Biochemist: The target is a MutT/nudix family protein from Vibrio: MKHLSKAIVVQDGKVLVQETVKSSSGAKVIDFPLGRVSDNESATDAARKLIVESDSNNVQHAATFSGVNEKGGRTYYAIFKADAQVKLKLAQSDMPESTRWVAPKDLPLNDFYAEDIDFIKTHLPQYS

The starting nanobody, numbered sequentially along the chain, is: EVQLVESGGGLVQAGGSLRLSCVASGITVDDELLAWYRQPPGNERDWVATIDDDTTNYADSVKGRFTVSRDNAKNTLYLQMNSLEPEDTATYYCWDKLDKIWGQGTLVTVSS

The predicted pose of the binder on its target:
Amino acid sequence: MKHLSKAIVVQDGKVLVQETVKSSSGAKVIDFPLGRVSDNESATDAARKLIVESDSNNVQHAATFSGVNEKGGRTYYAIFKADAQVKLKLAQSDMPESTRWVAPKDLPLNDFYAEDIDFIKTHLPQYS
Amino acid sequence: EVQLVESGGGLVQAGGSLRLSCVASGITVDDELLAWYRQPPGNERDWVATIDDDTTNYADSVKGRFTVSRDNAKNTLYLQMNSLEPEDTATYYCWDKLDKIWGQGTLVTVSS
Repeated sequence: MKHLSKAIVVQDGKVLVQETVKSSSGAKVIDFPLGRVSDNESATDAARKLIVESDSNNVQHAATFSGVNEKGGRTYYAIFKADAQVKLKLAQSDMPESTRWVAPKDLPLNDFYAEDIDFIKTHLPQYS
Repeated sequence: EVQLVESGGGLVQAGGSLRLSCVASGITVDDELLAWYRQPPGNERDWVATIDDDTTNYADSVKGRFTVSRDNAKNTLYLQMNSLEPEDTATYYCWDKLDKIWGQGTLVTVSS
């Protein structure tokens, strides 16, 4: 059973996404920054650790949603709003993935994991 | 604390074989999203192979030559490398995507 958390970082009406490699095929896929939820750790805190910023007060948690995942647990979507002009980095500077900012209406839904599409359509527009 | 330790690298002649090991602690390799990456000298890290549950996937450049597997009893991920070529020369890294942990790497040098 695995509980996972994705950091949904919104700044200036855009959300931060990562291009990565799909484990099942090696194909490119679009995802959000992802981490494991450890025992005795909230899903929101697990997601917050994926974000590095110059000032810890510049990223505010707005909401967290979840759904059942294929690992017998839940995937959480923790939404953070970053103030304008804040420089953000992901904690993993060595990652082969690339990052970019995309307005929610422009997200290429066919390139996401299917399980993320409900979150993107149902919840994300309210926070962008 | 999660740690990944690679071993099994070395110098090998072209056409030869090596098996790399990645011993995990603090996690169970059984259900993790684990991968092998490699970094040729002076270049970026490139994806080599992934194992997710029982599903394995390979970069086109290594398909048919490399095989990833795991031994749950030893908590170890393996990369069997056959028909090695000089362009396979690189430092090989084990990667745990969910915990965001790299191993320290093991050097493979393939001489012509």

Structural biologist: All structures and binding effects here are computed predictions rather than measurements.

Biochemist: Suppose we put D31->Y into the binder's CDR1. Is that an upgrade?

Structural biologist: No, more of a wash in predicted binding, so the start remains our working design. Neither the aspartate nor the tyrosine version is placed reliably on the target, leaving no contacts to compare.

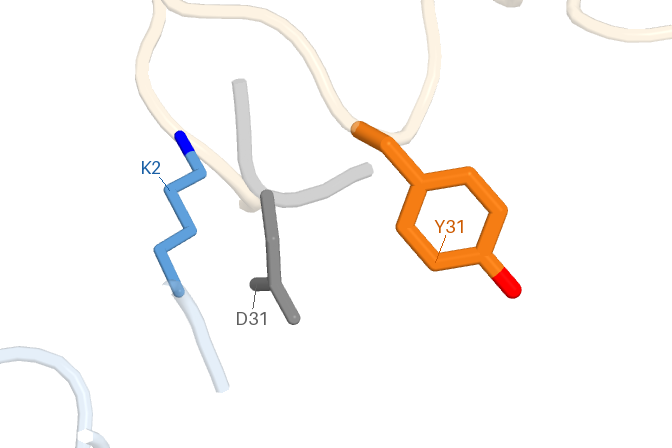
Binder edit D31->Y near target K2, with the old side chain gray, the new one orange and target residues blue. Each close-up shows one of several predicted models, with close polar atoms joined by dashes; the text counts only contacts that most of the models share.

Biochemist: Up, down or flat after D53->G, in CDR2?

Structural biologist: Flat, as modelled, so D53 stays. Glycine removes both side chain and charge and finds no consistent target partner, while the aspartate's placement is too uncertain to judge.

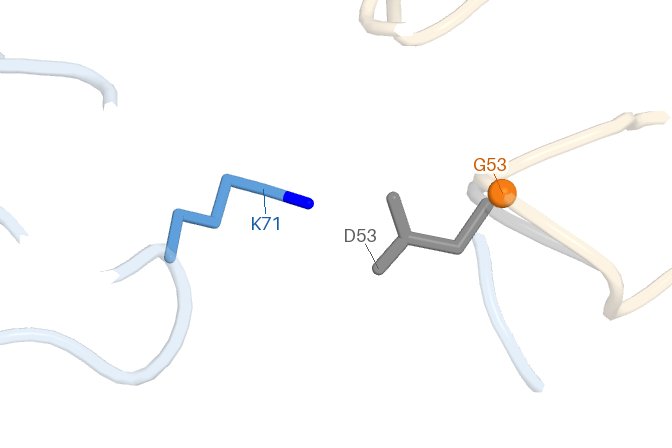
Binder edit D53->G, with target K71.

Biochemist: Is D53->F expected to enhance or reduce affinity?

Structural biologist: To reduce it, so it is dropped. A bulky hydrophobic ring replaces a small acid, but without a trustworthy pose for either version, the cause is unclear.

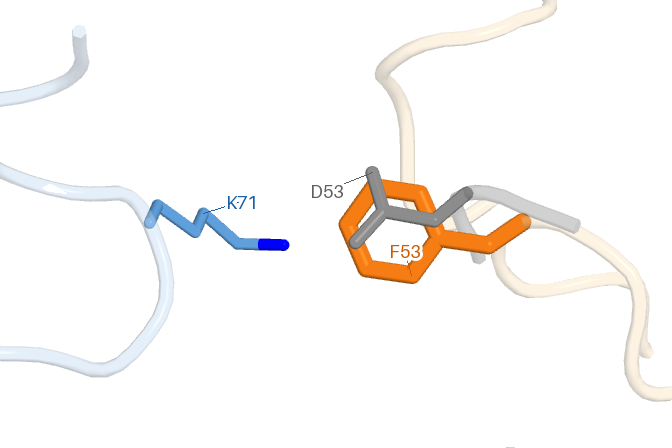
Binder edit D53->F, with target K71.

Biochemist: Does W95->Q, in CDR3, give better affinity than the working design has?

Structural biologist: No, predicted affinity is about equal, and W95 stays. This trades a large aromatic for a polar amide, but neither design docks convincingly, so it says little about the position.

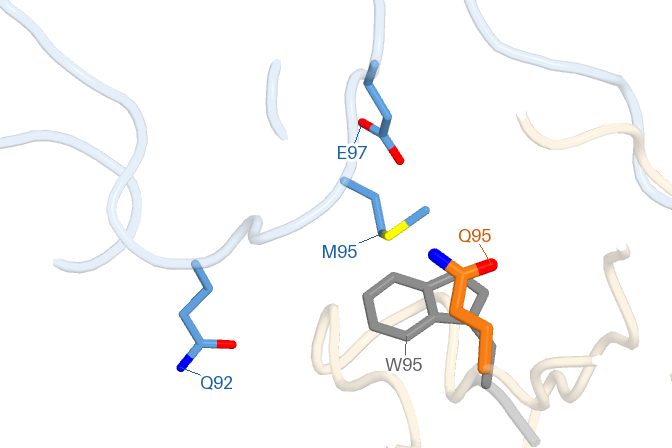
Binder edit W95->Q, with target Q92, M95 and E97.

Biochemist: Would the D31->R mutant bind less well?

Structural biologist: No, it is predicted to bind better, and becomes the working design. A credible pose now emerges, with the backbone of binder R31 hydrogen-bonding to target K2. That bond doesn't explain why arginine helps, and since tyrosine makes no difference, removing the acid seems insufficient by itself.

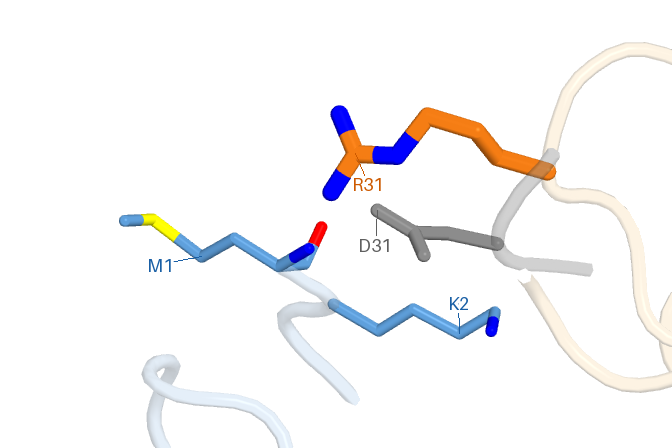
Binder edit D31->R, with target M1 and K2.

Biochemist: Would swapping in K97->N, in CDR3, be an upgrade?

Structural biologist: No, a large predicted downgrade. Binder K97 hydrogen-bonds to target T20, and with asparagine the pose becomes uncertain. The shorter, neutral side chain probably cannot reach that hydroxyl, so lysine stays.

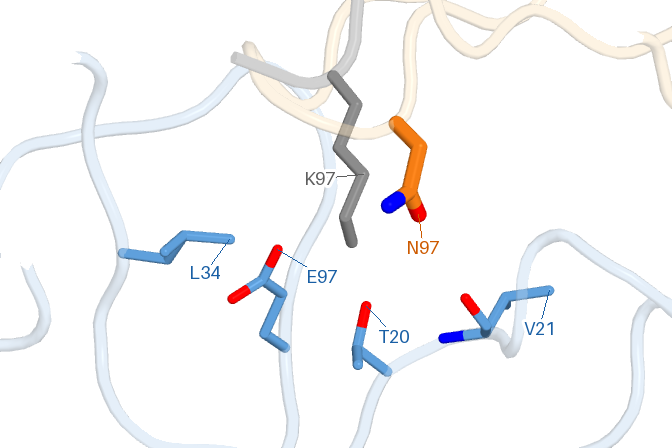
Binder edit K97->N, with target T20, V21, L34 and E97.

Biochemist: Binding after D99->S: up, down or flat?

Structural biologist: Down, by prediction. Binder D99, in CDR3, forms a salt bridge with R36 on a target strand. Serine cannot supply the complementary charge, which may be why the mutant has no dependable placement.

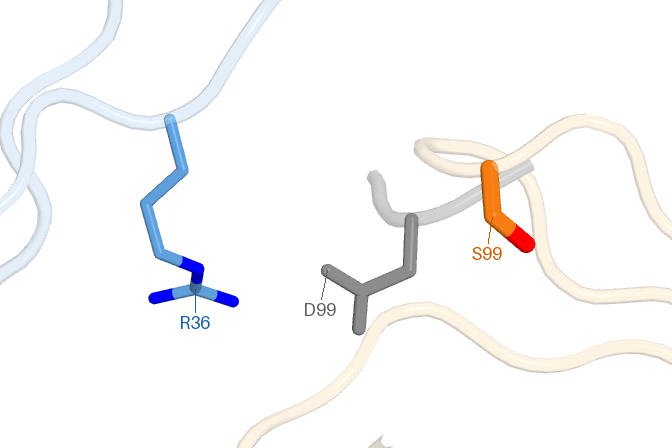
Binder edit D99->S, with target R36.

Biochemist: Should we expect L33->I, in CDR1, to enhance or reduce affinity?

Structural biologist: It is expected to enhance it greatly, and joins R31 in the working design. Leucine rests against target S23, whereas isoleucine only grazes S23 and K2. In the binder's framework, Y37 gains a hydrogen bond and packing with target D94, and W47 meets target V21, while R45 leaves target M95. Branching nearer the backbone may let the whole binding face seat differently.

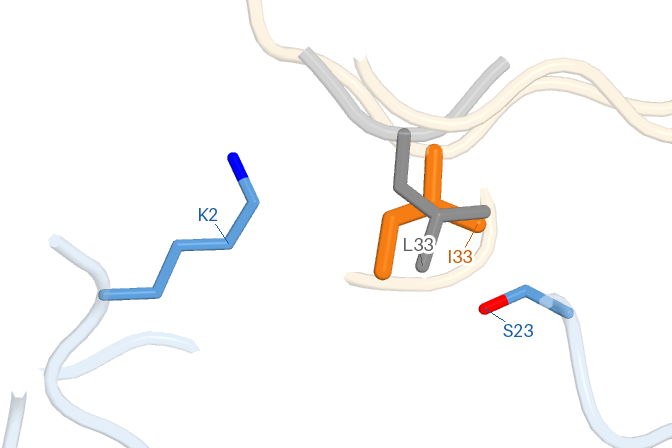
Binder edit L33->I, with target K2 and S23.

Biochemist: Does D96->F, in CDR3, improve affinity?

Structural biologist: No, computed affinity is poorer. The aspartate only brushes target R36, and phenylalanine finds no lasting partner. Binder Y37 and W47 lose target D94 and V21, respectively. New contacts, including binder R45 with target M95, apparently don't compensate.

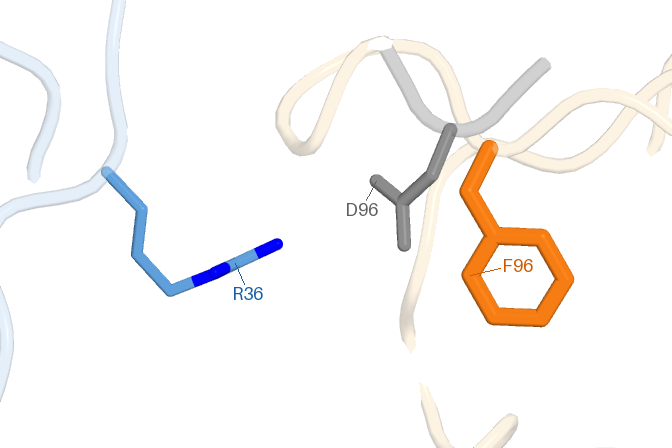
Binder edit D96->F, with target R36.

Biochemist: Would the D53->Y mutant bind less well than the working design?

Structural biologist: Yes, far less well in the prediction. Binder D53 now makes salt bridges with target K2 and K71, and tyrosine leaves the pose unresolved. Lost charge and added bulk may both matter: phenylalanine also hurts, and glycine's neutral result comes from a design with no settled pose to lose.

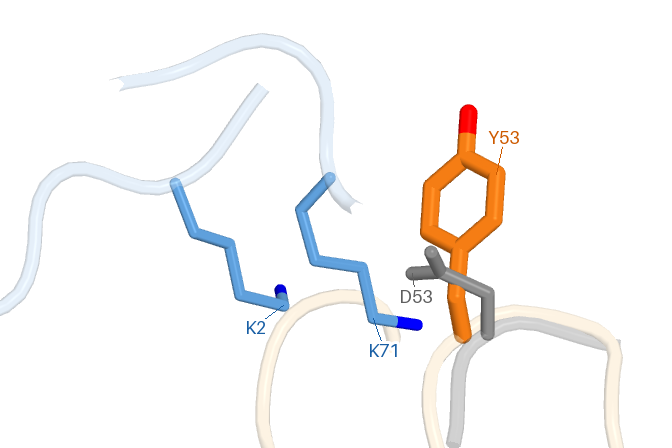
Binder edit D53->Y, overlaid on the earlier design's pose, with target K2 and K71.

Biochemist: Suppose E32->W goes into CDR1. An upgrade?

Structural biologist: No, a steep downgrade in modelled binding. Binder E32 forms a salt bridge with target R36, while tryptophan merely skims R36 and K2. This basic patch seems to favor an opposite charge over a broad ring.

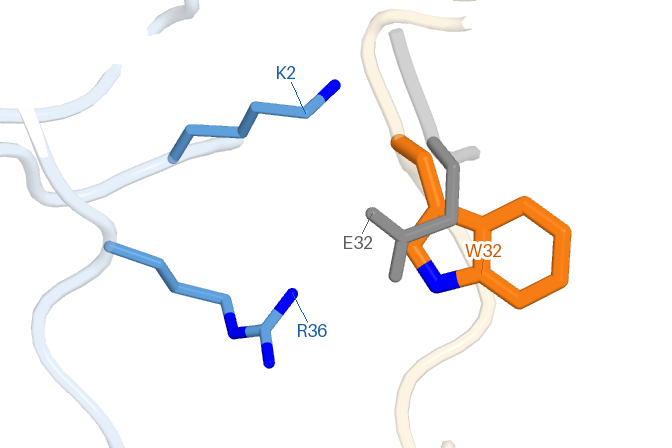
Binder edit E32->W, with target K2 and R36.

Biochemist: Does K100->N, in CDR3, send binding up or down, or leave it flat?

Structural biologist: Sharply down, as predicted. The lysine hydrogen-bonds to the backbone of target L34, lies against A91, and bonds through its own backbone to Q92. Asparagine instead bonds to target E97 and, through its backbone, S93. Binder Y37 loses target D94 and binder W95 loses target Q92, suggesting that the new partners disturb the fit along this loop.

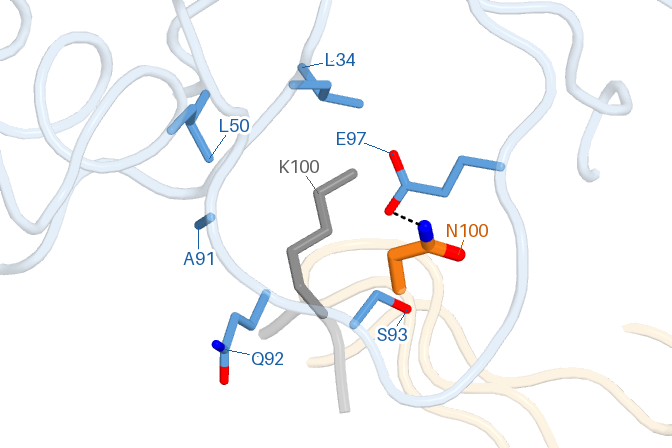
Binder edit K100->N, with target L34, A91, Q92, S93 and E97.

Biochemist: Is K100->R expected to be enhancing or reducing?

Structural biologist: Strongly reducing, by prediction. Arginine keeps the bond to target L34 and adds a hydrogen bond to Q18 and a salt bridge with E97. However, binder Y37 and W47 give up target D94 and V21. The local gains appear to come at the framework's expense.

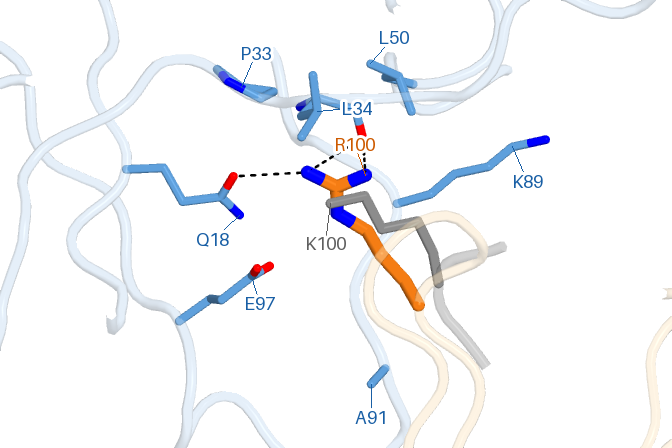
Binder edit K100->R, with target Q18, L34 and E97.

Biochemist: Does L98->M, in CDR3, give better affinity?

Structural biologist: No, much poorer predicted affinity. Leucine nestles against target strand residues L4, L34 and R36, while methionine misses L4. The pose shifts, and the framework contacts with target D94 and V21 go. Both residues are hydrophobic, so leucine's branched shape probably matters.

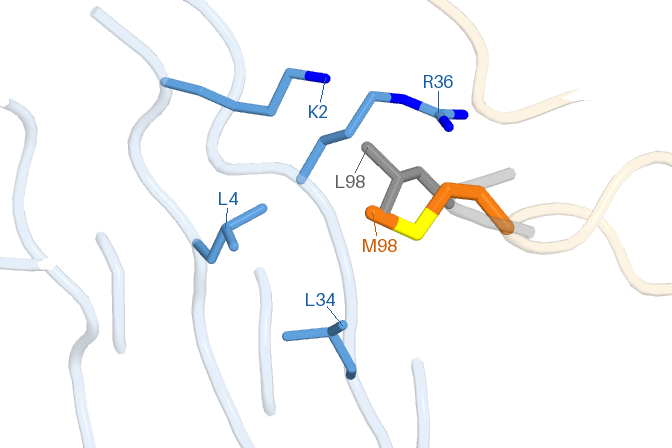
Binder edit L98->M, with target K2, L4, L34 and R36.

Biochemist: Would N57->E, in CDR2, weaken binding?

Structural biologist: Yes, modelled binding is far weaker. Binder N57 hydrogen-bonds to the backbone of target S23 and S24 and leans on S25. Glutamate holds no stable contact, and the binder moves, parting its Y37 from target D94. The serine loop may need the amide's hydrogen-bond donor, which glutamate lacks.

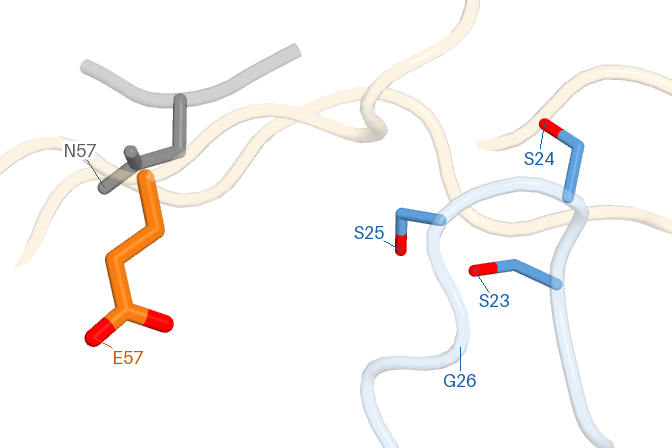
Binder edit N57->E, with target S23, S24, S25 and G26.

Biochemist: Would W95->T be an upgrade?

Structural biologist: No, a major predicted downgrade. Binder W95 now lies across target Q92, S93 and D94, and the threonine mutant cannot be placed with confidence. A small side chain probably cannot cover that loop. Glutamine may look harmless earlier only because that design has no defined interface.

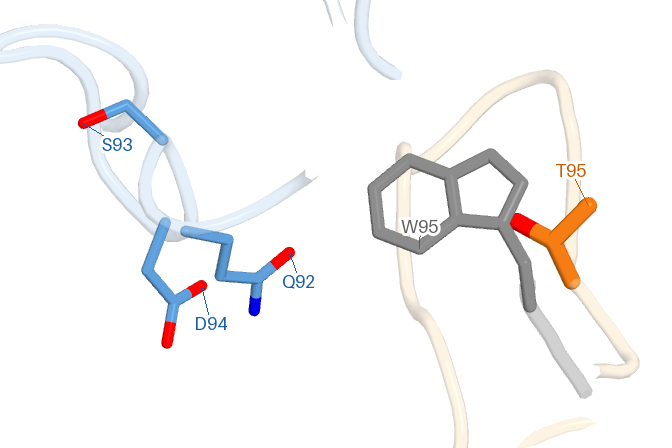
Binder edit W95->T, with target Q92, S93 and D94.

Biochemist: Up, down or flat after K100->T?

Structural biologist: Far up in predicted binding, so it enters the working design. Threonine gives up lysine's bond to target L34 but preserves the packing against A91 and the backbone bond to Q92. Binder L98 also gains a backbone-to-backbone hydrogen bond with target R36. A compact residue may let CDR3 settle closer, without being diverted toward target E97 as asparagine and arginine are.

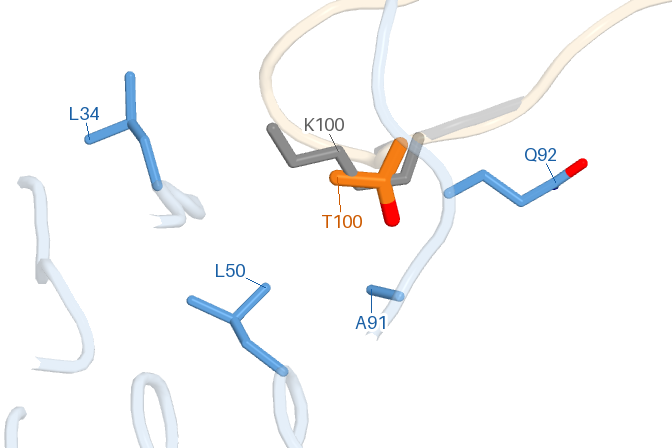
Binder edit K100->T, with target L34, L50, A91 and Q92.

Biochemist: Is W95->Y expected to enhance or reduce affinity?

Structural biologist: It is expected to reduce it greatly. Tyrosine touches target D94 and hydrogen-bonds to its backbone, but loses tryptophan's coverage of Q92 and S93. Binder D52 also trades target S23 for a salt bridge with K2. The larger ring system seems more valuable than the added polar contacts.

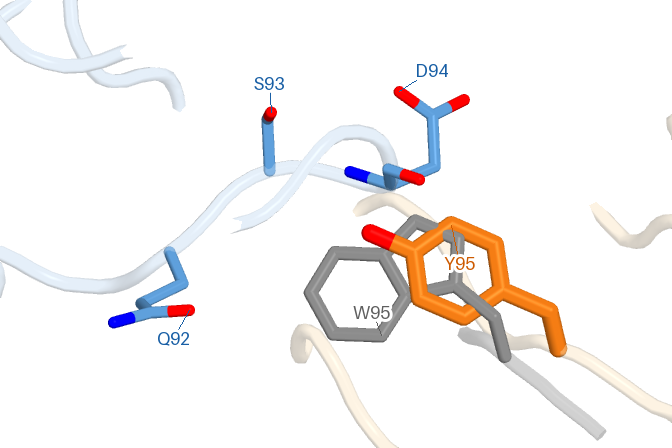
Binder edit W95->Y, with target Q92, S93 and D94.

Biochemist: Which design comes out best overall?

Structural biologist: D31->R + L33->I + K100->T, with a confidently modelled interface and far better predicted binding than the start: EVQLVESGGGLVQAGGSLRLSCVASGITVDREILAWYRQPPGNERDWVATIDDDTTNYADSVKGRFTVSRDNAKNTLYLQMNSLEPEDTATYYCWDKLDTIWGQGTLVTVSS

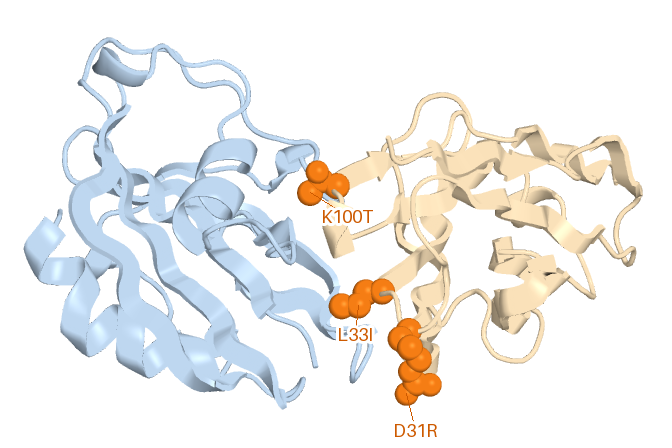
The whole final complex, target pale blue and binder pale orange, with the side chains changed by D31->R + L33->I + K100->T as orange spheres.

Biochemist: What does this target want from a binder?

Structural biologist: The predictions favor acids facing its basic residues: binder E32 and D99 at target R36, binder D53 at target K2, and binder D52 at target K71. They favor hydrogen-bond donors at binder N57, for the target's serine loop, and K97, for target T20 and V21.

Shape matters too: branched leucine at binder 98 against the target's strands, broad tryptophan at 95 over its Q92 to D94 loop, and compact threonine at 100. Binder R31 and I33 help despite little side-chain contact.

The predictions argue against replacing interface acids with aromatics or serine, putting glutamate at binder 57, or shrinking binder K97 or W95. Even conservative edits can be costly, and new contacts don't pay off here when framework Y37 and W47 lose their hold on target D94 and V21.